Designing an antibody Fv against a Mammaliicoccus HxlR-type helix-turn-helix protein

The surface covered by the binder ran across several helices, an acidic loop and the neighbouring strands of an HTH hxlR-type domain-containing protein from Mammaliicoccus. It mixed charged side chains with exposed aromatic and aliphatic ones. All structures and changes in binding described here came from computation, not from experiment.

The target sequence, possibly one domain of the protein, was: MTSINEVKIEQNINHLIQNYGIQLLNYMSDCERDEKALLSVFDKVDDQIIKASLELLKQNNLINIRTEEIMPPNIYYHLTKDGELILQMIYKFESLNFE

The starting Fv was: VH: EVQLVQSGGGLVQPGRSLRLSCTASGFTFSLAAMSWVRQAPGKGLEWVGFIRSEVSDYTTEYAASVKGRFTISRDDSKSIAYLQMNSLKTEDTAVYYCTRGPQHLEYWGQGTLVTVSS VL: DVVMTQSPLSLPVTPGEPASISCRSSQSLKRLFGQDQLDWYLQKPGQSPQLLIYLATNRFSGVPDRFSGSGSGTDFTLKISRVEAEDVGVYYCMQSIHLSQITFGPGTKVDIK

Co-folded model of the target and the binder:
Amino acid sequence: MTSINEVKIEQNINHLIQNYGIQLLNYMSDCERDEKALLSVFDKVDDQIIKASLELLKQNNLINIRTEEIMPPNIYYHLTKDGELILQMIYKFESLNFE
Amino acid sequence: EVQLVQSGGGLVQPGRSLRLSCTASGFTFSLAAMSWVRQAPGKGLEWVGFIRSEVSDYTTEYAASVKGRFTISRDDSKSIAYLQMNSLKTEDTAVYYCTRGPQHLEYWGQGTLVTVSS
Amino acid sequence: DVVMTQSPLSLPVTPGEPASISCRSSQSLKRLFGQDQLDWYLQKPGQSPQLLIYLATNRFSGVPDRFSGSGSGTDFTLKISRVEAEDVGVYYCMQSIHLSQITFGPGTKVDIK
């Protein structure tokens, strides 16, 4: 019987919430976003915090990048299939009413 | 430069069909959802529907007023979005716009007039 | 269904004066951990709509500083600090909280009196 690691699940969810992961996934849904536009949407948050969150999303295969060859290079972000799946799960949880 | 160039449209009788096309350039079409929005003469904007990208399995959503009669499709190899309009009614008379995204509709086509009149 | 309303529906303005447009939704447009899913569009006479403000407060690239968006939840405002002649047209709010049902407000026609 496969066991569920509830501690790991909680830690991962808390990381997404605390590091703007949910908002980042939502902003990139079904749309490629350039880095400058993405940072401007989060202009109240230190850019390095947002960039660190993007790197973690990429390391977990929830997003990918595309670099446009111009000077300076433009970086574009988009959701992977797994990233879109996680976002749809989050929307589903948002729609539930346990009260 | 992002461009959305529309074609199709015209005058048709009720009950007939038309297909509108929207040719995209200047962005990665296969990663974007594509939407259709219409505007009846002298009226406001009305969302028609959208088609999602491949990572979202090309799923579609439609306004209740067109569901079952209109079909949104896409050809990623040609960067074209389509709106197939069947069983047209006089209340479908409008300028039809294609636009990029499900939301935050930054880029709009020039609009295509569809007139449904007996 | 999410119903969008706008007030006023017609807004005569004097150039150089401020203007304010209200948009109200029947349901909250706020994501649980995100920004309000509310956009503002301007349609100038004879043109396609253009995006002004997204996520309630973010000015789209190239939109003049005199435009600002505010509000949260169900009540939103678009302000023009000093109206110019080029600002005439119809202003629409649009909600996208549920992608299965996207709706526009009825529009606010801004015109020079």
């Amino acid at each position: 019987m496969t066991s569920i690691n509830e501690v790991k699940i909680e830690q991962n969810i808390n990381h997404l919430i605390q590091n703007y992961g949910i908002q980042l996934l939502n902003y990139m849904s079904d749309c490629e976003r350039d880095e400058k536009a993405l940072l401007s949407v989060f202009d109240k948050v230190d850019d390095q915090i947002i960039k660190a969150s993007l790197e973690l999303l990429k390391q977990n295969n929830l997003i990918n990048i595309r670099t446009e060859e111009i000077m300076p290079p433009n970086i574009y972000y988009h959701l992977t299939k797994d990233g879109e799946l996680i976002l749809q799960m989050i929307y589903k949880f948002e729609s539930l009413n346990f009260e | 430069e992002v461009q959305l160039v529309q074609s199709g449209g015209g005058l048709v009788q009720p009950g007939r069909s038309l297909r509108l096309s929207c040719t995209a350039s200047g962005f990665t079409f296969s990663l974007a959802a594509m939407s259709w929005v219409r505007q009846a003469p002298g009226k406001g904007l009305e969302w028609v529907g959208f088609i999602r990208s491949e990572v979202s399995d090309y799923t579609t959503e439609y306004a209740a007023s067109v569901k079952g009669r209109f079909t949104i499709s896409r050809d990623d190899s040609k960067s074209i979005a389509y709106l197939q309009m069947n069983s047209l009614k006089t209340e479908d008379t409008a300028v039809y716009y294609c636009t990029r995204g499900p939301q935050h509709l930054e880029y709009w086509g020039q609009g295509t007039l569809v007139t449904v009149s007996s | 269904d999410v119903v969008m309303t706008q007030s006023p529906l017609s807004l005569p303005v004097t150039p150089g004066e401020p203007a304010s447009i209200s948009c109200r939704s029947s349901q909250s447009l706020k994501r649980l951990f995100g920004q309000d899913q509310l956009d503002w569009y301007l349609q100038k006479p004879g043109q396609s709509p253009q995006l002004l403000i997204y996520l309630a407060t973010n000015r789209f690239s190239g939109v003049p500083d005199r435009f600002s968006g505010s509000g949260s939840g169900t009540d939103f405002t678009l302000k023009i600090s000093r109206v110019e002649a080029e600002d005439v047209g119809v202003y629409y709010c649009m909600q996208s909280i549920h992608l299965s049902q996207i709706t526009f407000g009825p529009g606010t026609k801004v015109d020079i009196k």

Numbering is sequential along each chain, and binder residues are marked heavy or light. At the start, the heavy chain surrounded target D30 and formed salt bridges out to target R33, K81 and E84. The light chain covered helical residues including target I22, Q23, Y27, V41, Y91 and E94. Each candidate carried one mutation, made on the running best and compared with it.

The first candidate, heavy S56E in CDR-H2, was predicted to impair binding severely. The serine had hydrogen-bonded to target D30, whereas the mutant could not be placed reliably on the target, so its contacts were unknown. A longer, negatively charged side chain probably suited neither the space nor the acidic surroundings of target D30 and E84. The starting design remained the running best.

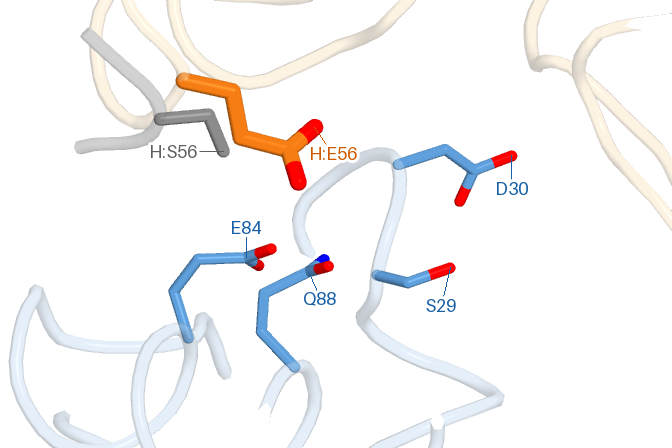
Heavy S56E near target S29, D30, E84 and Q88, with the old side chain in gray, the new one in orange and target residues in blue. These views use one predicted model apiece and draw its polar contacts as dashes; the discussion ignores those that don't recur across predictions.

Light Y54F, a framework mutation, was predicted to improve binding. The tyrosine had rested against target Y27 and V41, and phenylalanine did the same, so the contacts alone did not explain the gain. The hydroxyl had no hydrogen-bond partner on the target, and removing it may have spared the cost of burying a polar group in a nonpolar patch. This candidate became the running best.

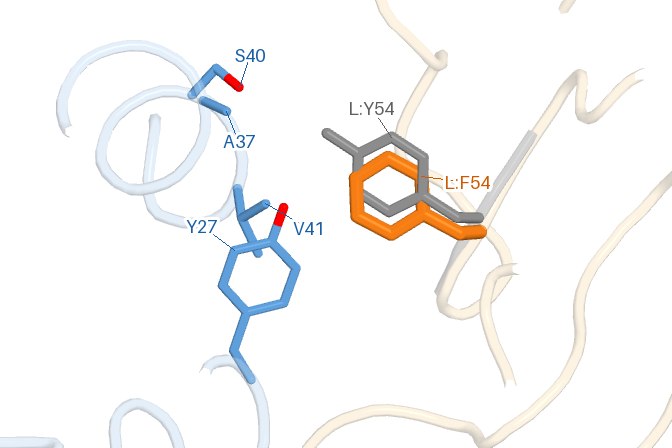
Light Y54F beside target Y27, A37, S40 and V41.

With heavy L31R in CDR-H1, the prediction was for impaired binding. Arginine kept the leucine's contact with target E32 and H78 and added a hydrogen bond to the histidine. However, it also brought a positive charge close to target R66, and the salt bridge from heavy R52 to target E84 disappeared. Repulsion and that loss probably outweighed the new bond, and the leucine stayed.

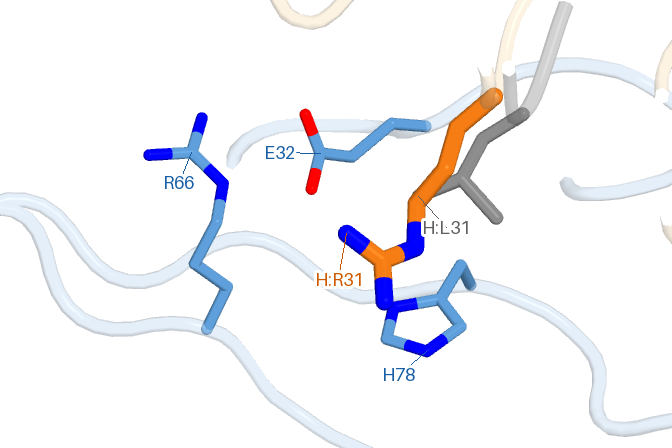
Heavy L31R among target E32, R66 and H78.

Light L32R in CDR-L1 was predicted to impair binding greatly. Leucine had lain against target E94 while its backbone hydrogen-bonded to that residue. Arginine might seem a natural partner for a glutamate, but it hardly reached it and formed no salt bridge. Farther away, heavy A33 lost its close fit against target D30 and heavy R52 its salt bridge to target E84, suggesting a wider shift. The mutation was dropped.

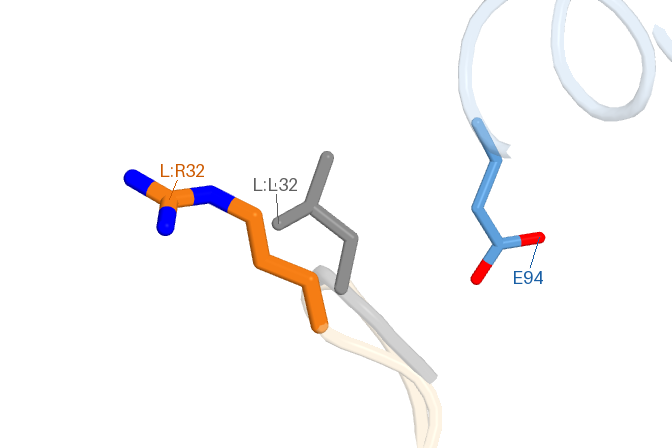
Light L32R next to target E94.

A smaller polar residue at the same position, light L32N, was also predicted to impair binding, though less severely. Asparagine only grazed target E94, and the backbone hydrogen bond was again missing. Both results suggested that leucine's nonpolar bulk held this part of the loop where its backbone could meet the glutamate. Leucine was retained.

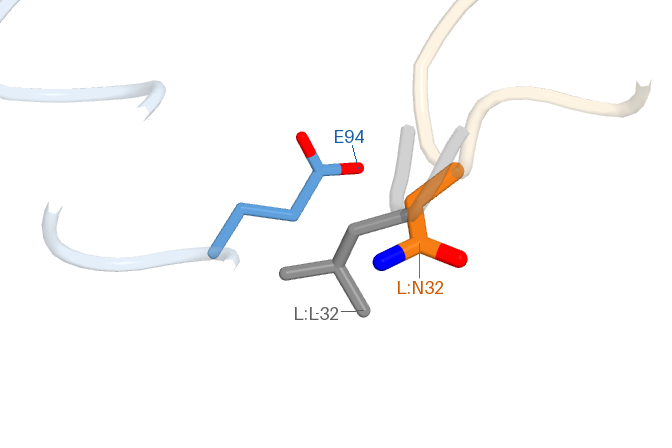
Light L32N alongside target E94.

The next candidate carried light N58D in CDR-L2 and was predicted to impair binding. Asparagine had only brushed target S40 and V41, and aspartate only brushed the valine. Such faint contacts explained little, although a negative charge with no partner may have been costly beside a nonpolar residue. The running best did not change.

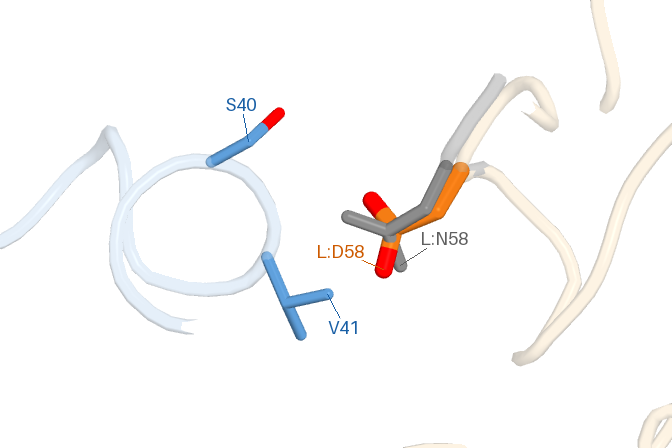
Light N58D near target S40 and V41.

Heavy L31S was predicted to impair binding sharply. Where leucine had covered target E32 and H78, the serine candidate gave no dependable arrangement of the complex. Serine was probably too small and polar to supply the same surface, though no contacts were available to confirm this. The candidate was set aside.

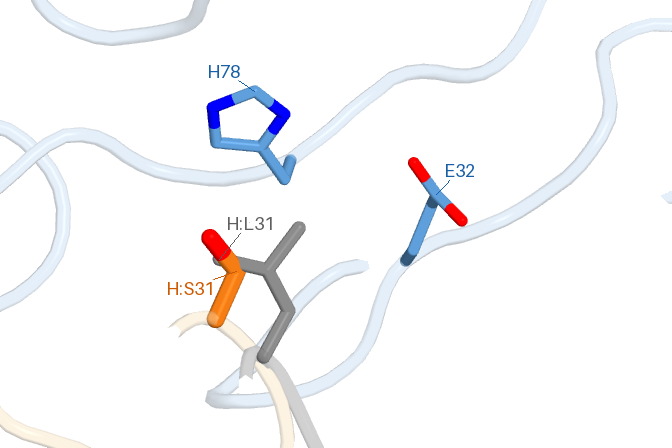
Heavy L31S with target E32 and H78.

For heavy P102K in CDR-H3, the prediction was a large improvement in binding. Proline had simply leaned against target D30. Lysine formed a salt bridge with that aspartate, hydrogen-bonded to it through the binder's backbone, and bonded to both the side chain and the backbone of target S29. Replacing proline frees a backbone NH as well as changing the side chain, and both may have helped at this acidic loop.

The surroundings rearranged too. Heavy R52 gave up its salt bridge and close contact with target D30, and heavy A33 no longer fitted as closely against it. Heavy S56 now lay against target E84 and hydrogen-bonded to it, while heavy Q103 gained a bond to the backbone of target N26. This candidate, carrying light Y54F/heavy P102K, became the running best.

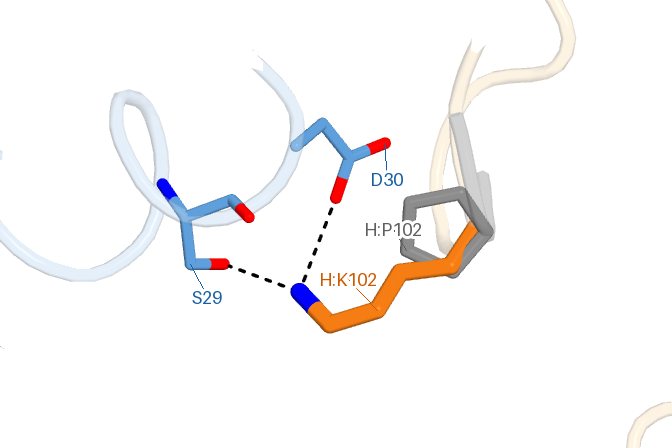
Heavy P102K at target S29 and D30.

On that background, heavy S56Y was predicted to impair binding. Tyrosine stayed in contact with target E84 and reached target Q88, where it made a hydrogen bond, but the serine's bond to the glutamate was lost. Taken with heavy S56E, this suggested that the position favored a short hydroxyl side chain able to bond to a nearby carboxylate. Serine was kept.

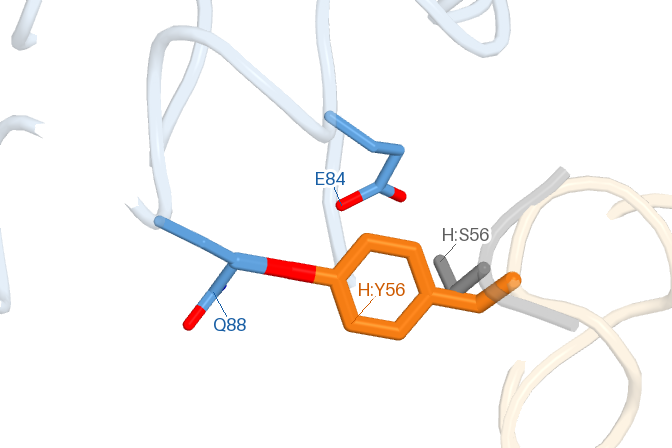
Heavy S56Y beside target E84 and Q88.

Heavy Q103R in CDR-H3 was predicted to impair binding. Glutamine had nestled against target D30 and hydrogen-bonded to target N26, S29 and D30. Arginine preserved only the bond from its own backbone to the aspartate and reached instead to target Y91. Light Q37 also lost its bond to target N26, while heavy R100 gained contact with target C31. The compact amide, both donor and acceptor, seemed to fit this polar site better than a long cation, and it stayed.

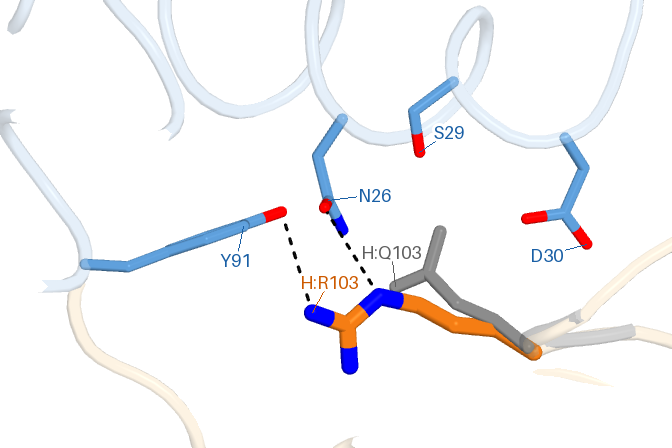
Heavy Q103R among target N26, S29, D30 and Y91.

Heavy K102H left predicted binding about the same. Histidine gave up the lysine's salt bridge and its bonds to target S29, but it lay against target S29 and D30 and hydrogen-bonded to the aspartate through both side chain and backbone. Heavy R52 recovered its salt bridge to target E84, and heavy R100 met target C31. A salt bridge from this position therefore appeared dispensable if hydrogen bonding to the aspartate remained. The running best kept lysine.

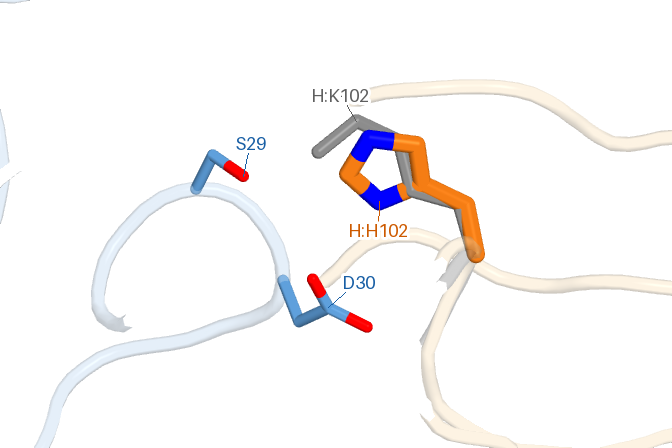
Heavy K102H next to target S29 and D30.

Heavy L31Y was predicted to make little difference to binding. Tyrosine covered target E32 and H78 as leucine had, and heavy R100 again picked up contact with target C31. Alongside the arginine and serine results, this pointed to a need for a sizeable, uncharged side chain, either aliphatic or aromatic. The mutation was not carried forward.

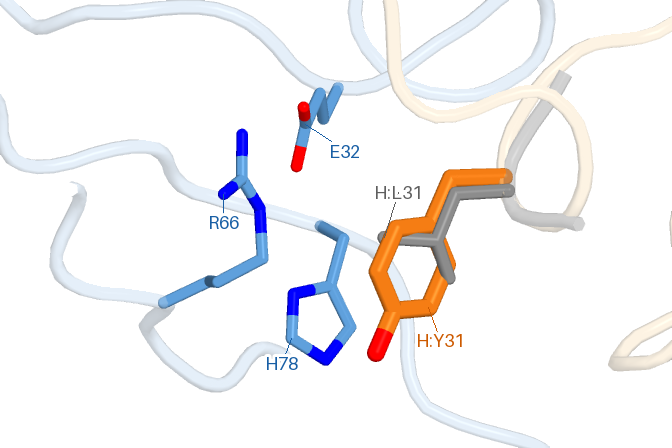
Heavy L31Y near target E32, R66 and H78.

No clear change in binding was predicted for heavy A32S in CDR-H1. Alanine and serine both made only glancing contact with target D30 and C31, and the added hydroxyl found no partner on the target. Heavy K102 lost its bond to the backbone of target S29 at no evident cost. Alanine remained.

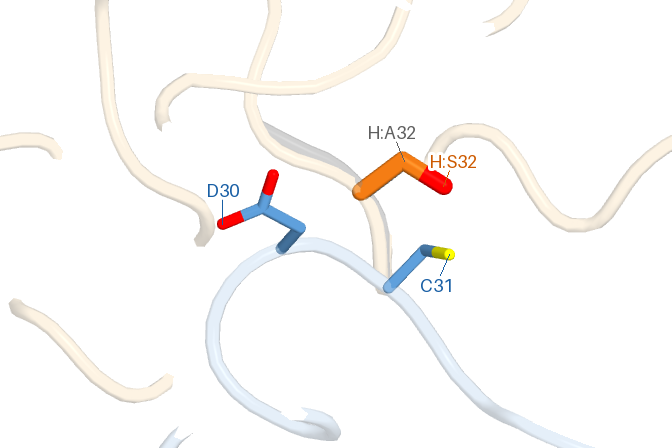
Heavy A32S by target D30 and C31.

Light F33L in CDR-L1 was predicted to leave binding essentially unchanged. Phenylalanine had touched target I22, Q23 and I90. Leucine exchanged the last of these for target I17 and kept the backbone hydrogen bond to target Q23. Heavy K102 meanwhile traded its bond to the backbone of target S29 for close contact with that residue. The aromatic ring seemed replaceable, but the running best stood.

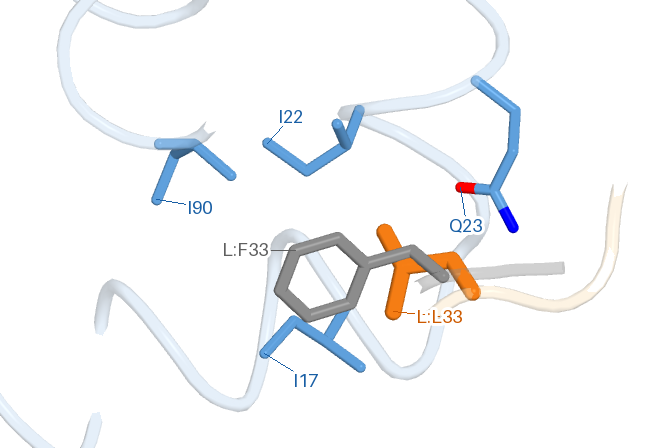
Light F33L among target I17, I22, Q23 and I90.

With light N58I, predicted binding held steady. Isoleucine settled against target V41, which asparagine had scarcely reached, yet the extra nonpolar contact brought no clear benefit. This peripheral position appeared to accept neutral side chains more readily than the aspartate tried earlier. Asparagine was left in place.

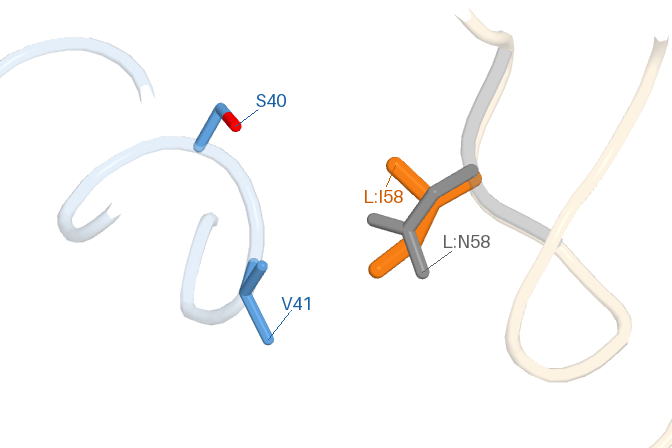
Light N58I beside target S40 and V41.

Light F33A also had little predicted effect on binding. Alanine lost the ring's contact with target I90 but still touched target I22 and Q23, and its backbone still bonded to the glutamine. That bond survived with phenylalanine, leucine and alanine alike, suggesting that the placement of the main chain mattered more than side-chain size. The mutation was not adopted.

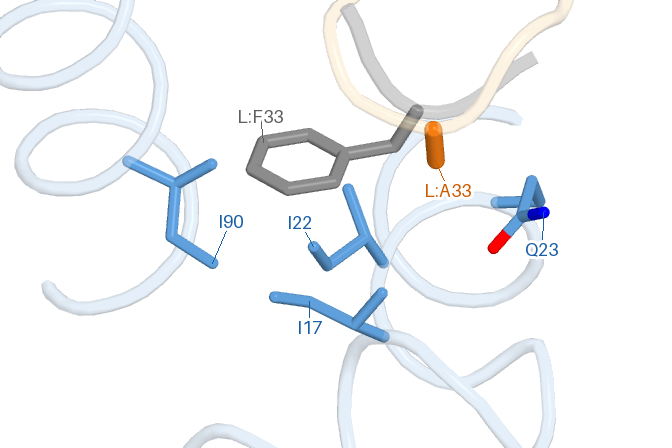
Light F33A near target I17, I22, Q23 and I90.

Heavy Q103I was predicted to impair binding. Isoleucine retained the backbone bond to target D30 but could make none of the glutamine's side-chain bonds to target N26, S29 and D30. Light F33 also lost touch with target I90. As with arginine, the likely cause was loss of the amide's hydrogen-bond network, and glutamine stayed.

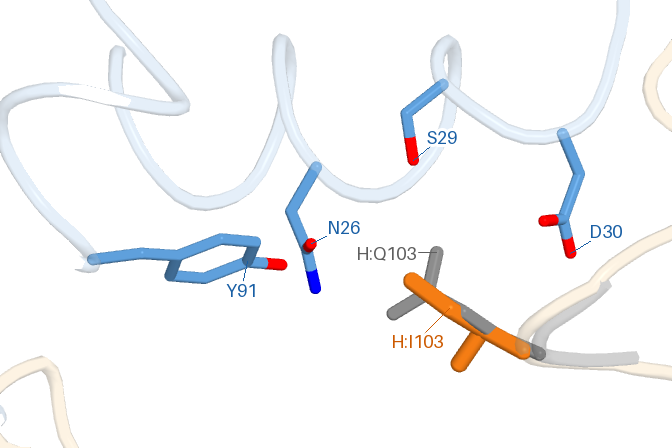
Heavy Q103I with target N26, S29, D30 and Y91.

Light F60A in CDR-L2 was predicted neither to improve nor to impair binding appreciably. Neither side chain made consistent contact with the target, which probably explained the tolerance. Heavy R100 gained contact with target C31, but the running best was unchanged.

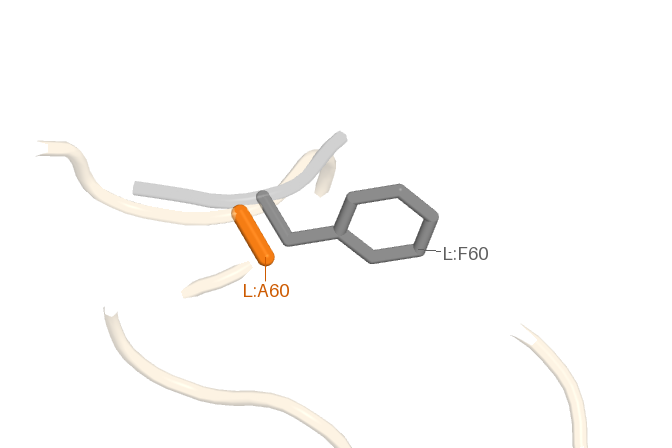
Light F60A, with no target residue close enough to be drawn.

The best design overall was light Y54F/heavy P102K. It had a confidently modelled interface and was predicted to bind far better than the starting Fv, with the larger step coming from the heavy-chain mutation.

Its sequence was: VH: EVQLVQSGGGLVQPGRSLRLSCTASGFTFSLAAMSWVRQAPGKGLEWVGFIRSEVSDYTTEYAASVKGRFTISRDDSKSIAYLQMNSLKTEDTAVYYCTRGKQHLEYWGQGTLVTVSS VL: DVVMTQSPLSLPVTPGEPASISCRSSQSLKRLFGQDQLDWYLQKPGQSPQLLIFLATNRFSGVPDRFSGSGSGTDFTLKISRVEAEDVGVYYCMQSIHLSQITFGPGTKVDIK

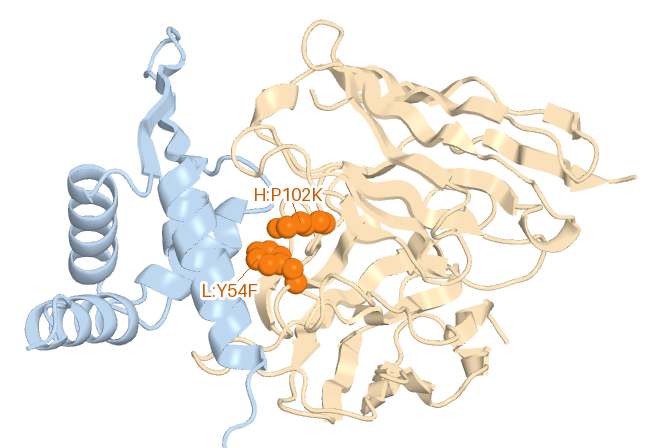
The whole final complex, with the target in pale blue, the binder in pale orange and side chains that differ from the start as orange spheres.

The predictions favored a binder that surrounded target N26, S29 and D30 with well-placed hydrogen bonds. That meant lysine or histidine rather than proline at heavy 102 and glutamine at heavy 103, with a small serine at heavy 56 to meet target E84. Around this polar centre, they favored leucine or tyrosine at heavy 31 over target E32 and H78, leucine at light 32 against target E94, and phenylalanine at light 54 on target Y27 and V41. Salt bridges from heavy D57, heavy E106 and light R31 to target K81, R33 and E94, respectively, were present in both the starting and final models but were not tested.

Heavy 32 and light 33, 58 and 60 tolerated the neutral replacements tried, without predicted gain. The predictions argued against long or acidic side chains at heavy 56, a small or positive one at heavy 31, polar ones at light 32, aspartate at light 58, and giving up the amide at heavy 103. An opposite charge nearby was not enough to justify a mutation: the favored side chains were those that could reach their partners while leaving the binder's backbone bonds to the target intact.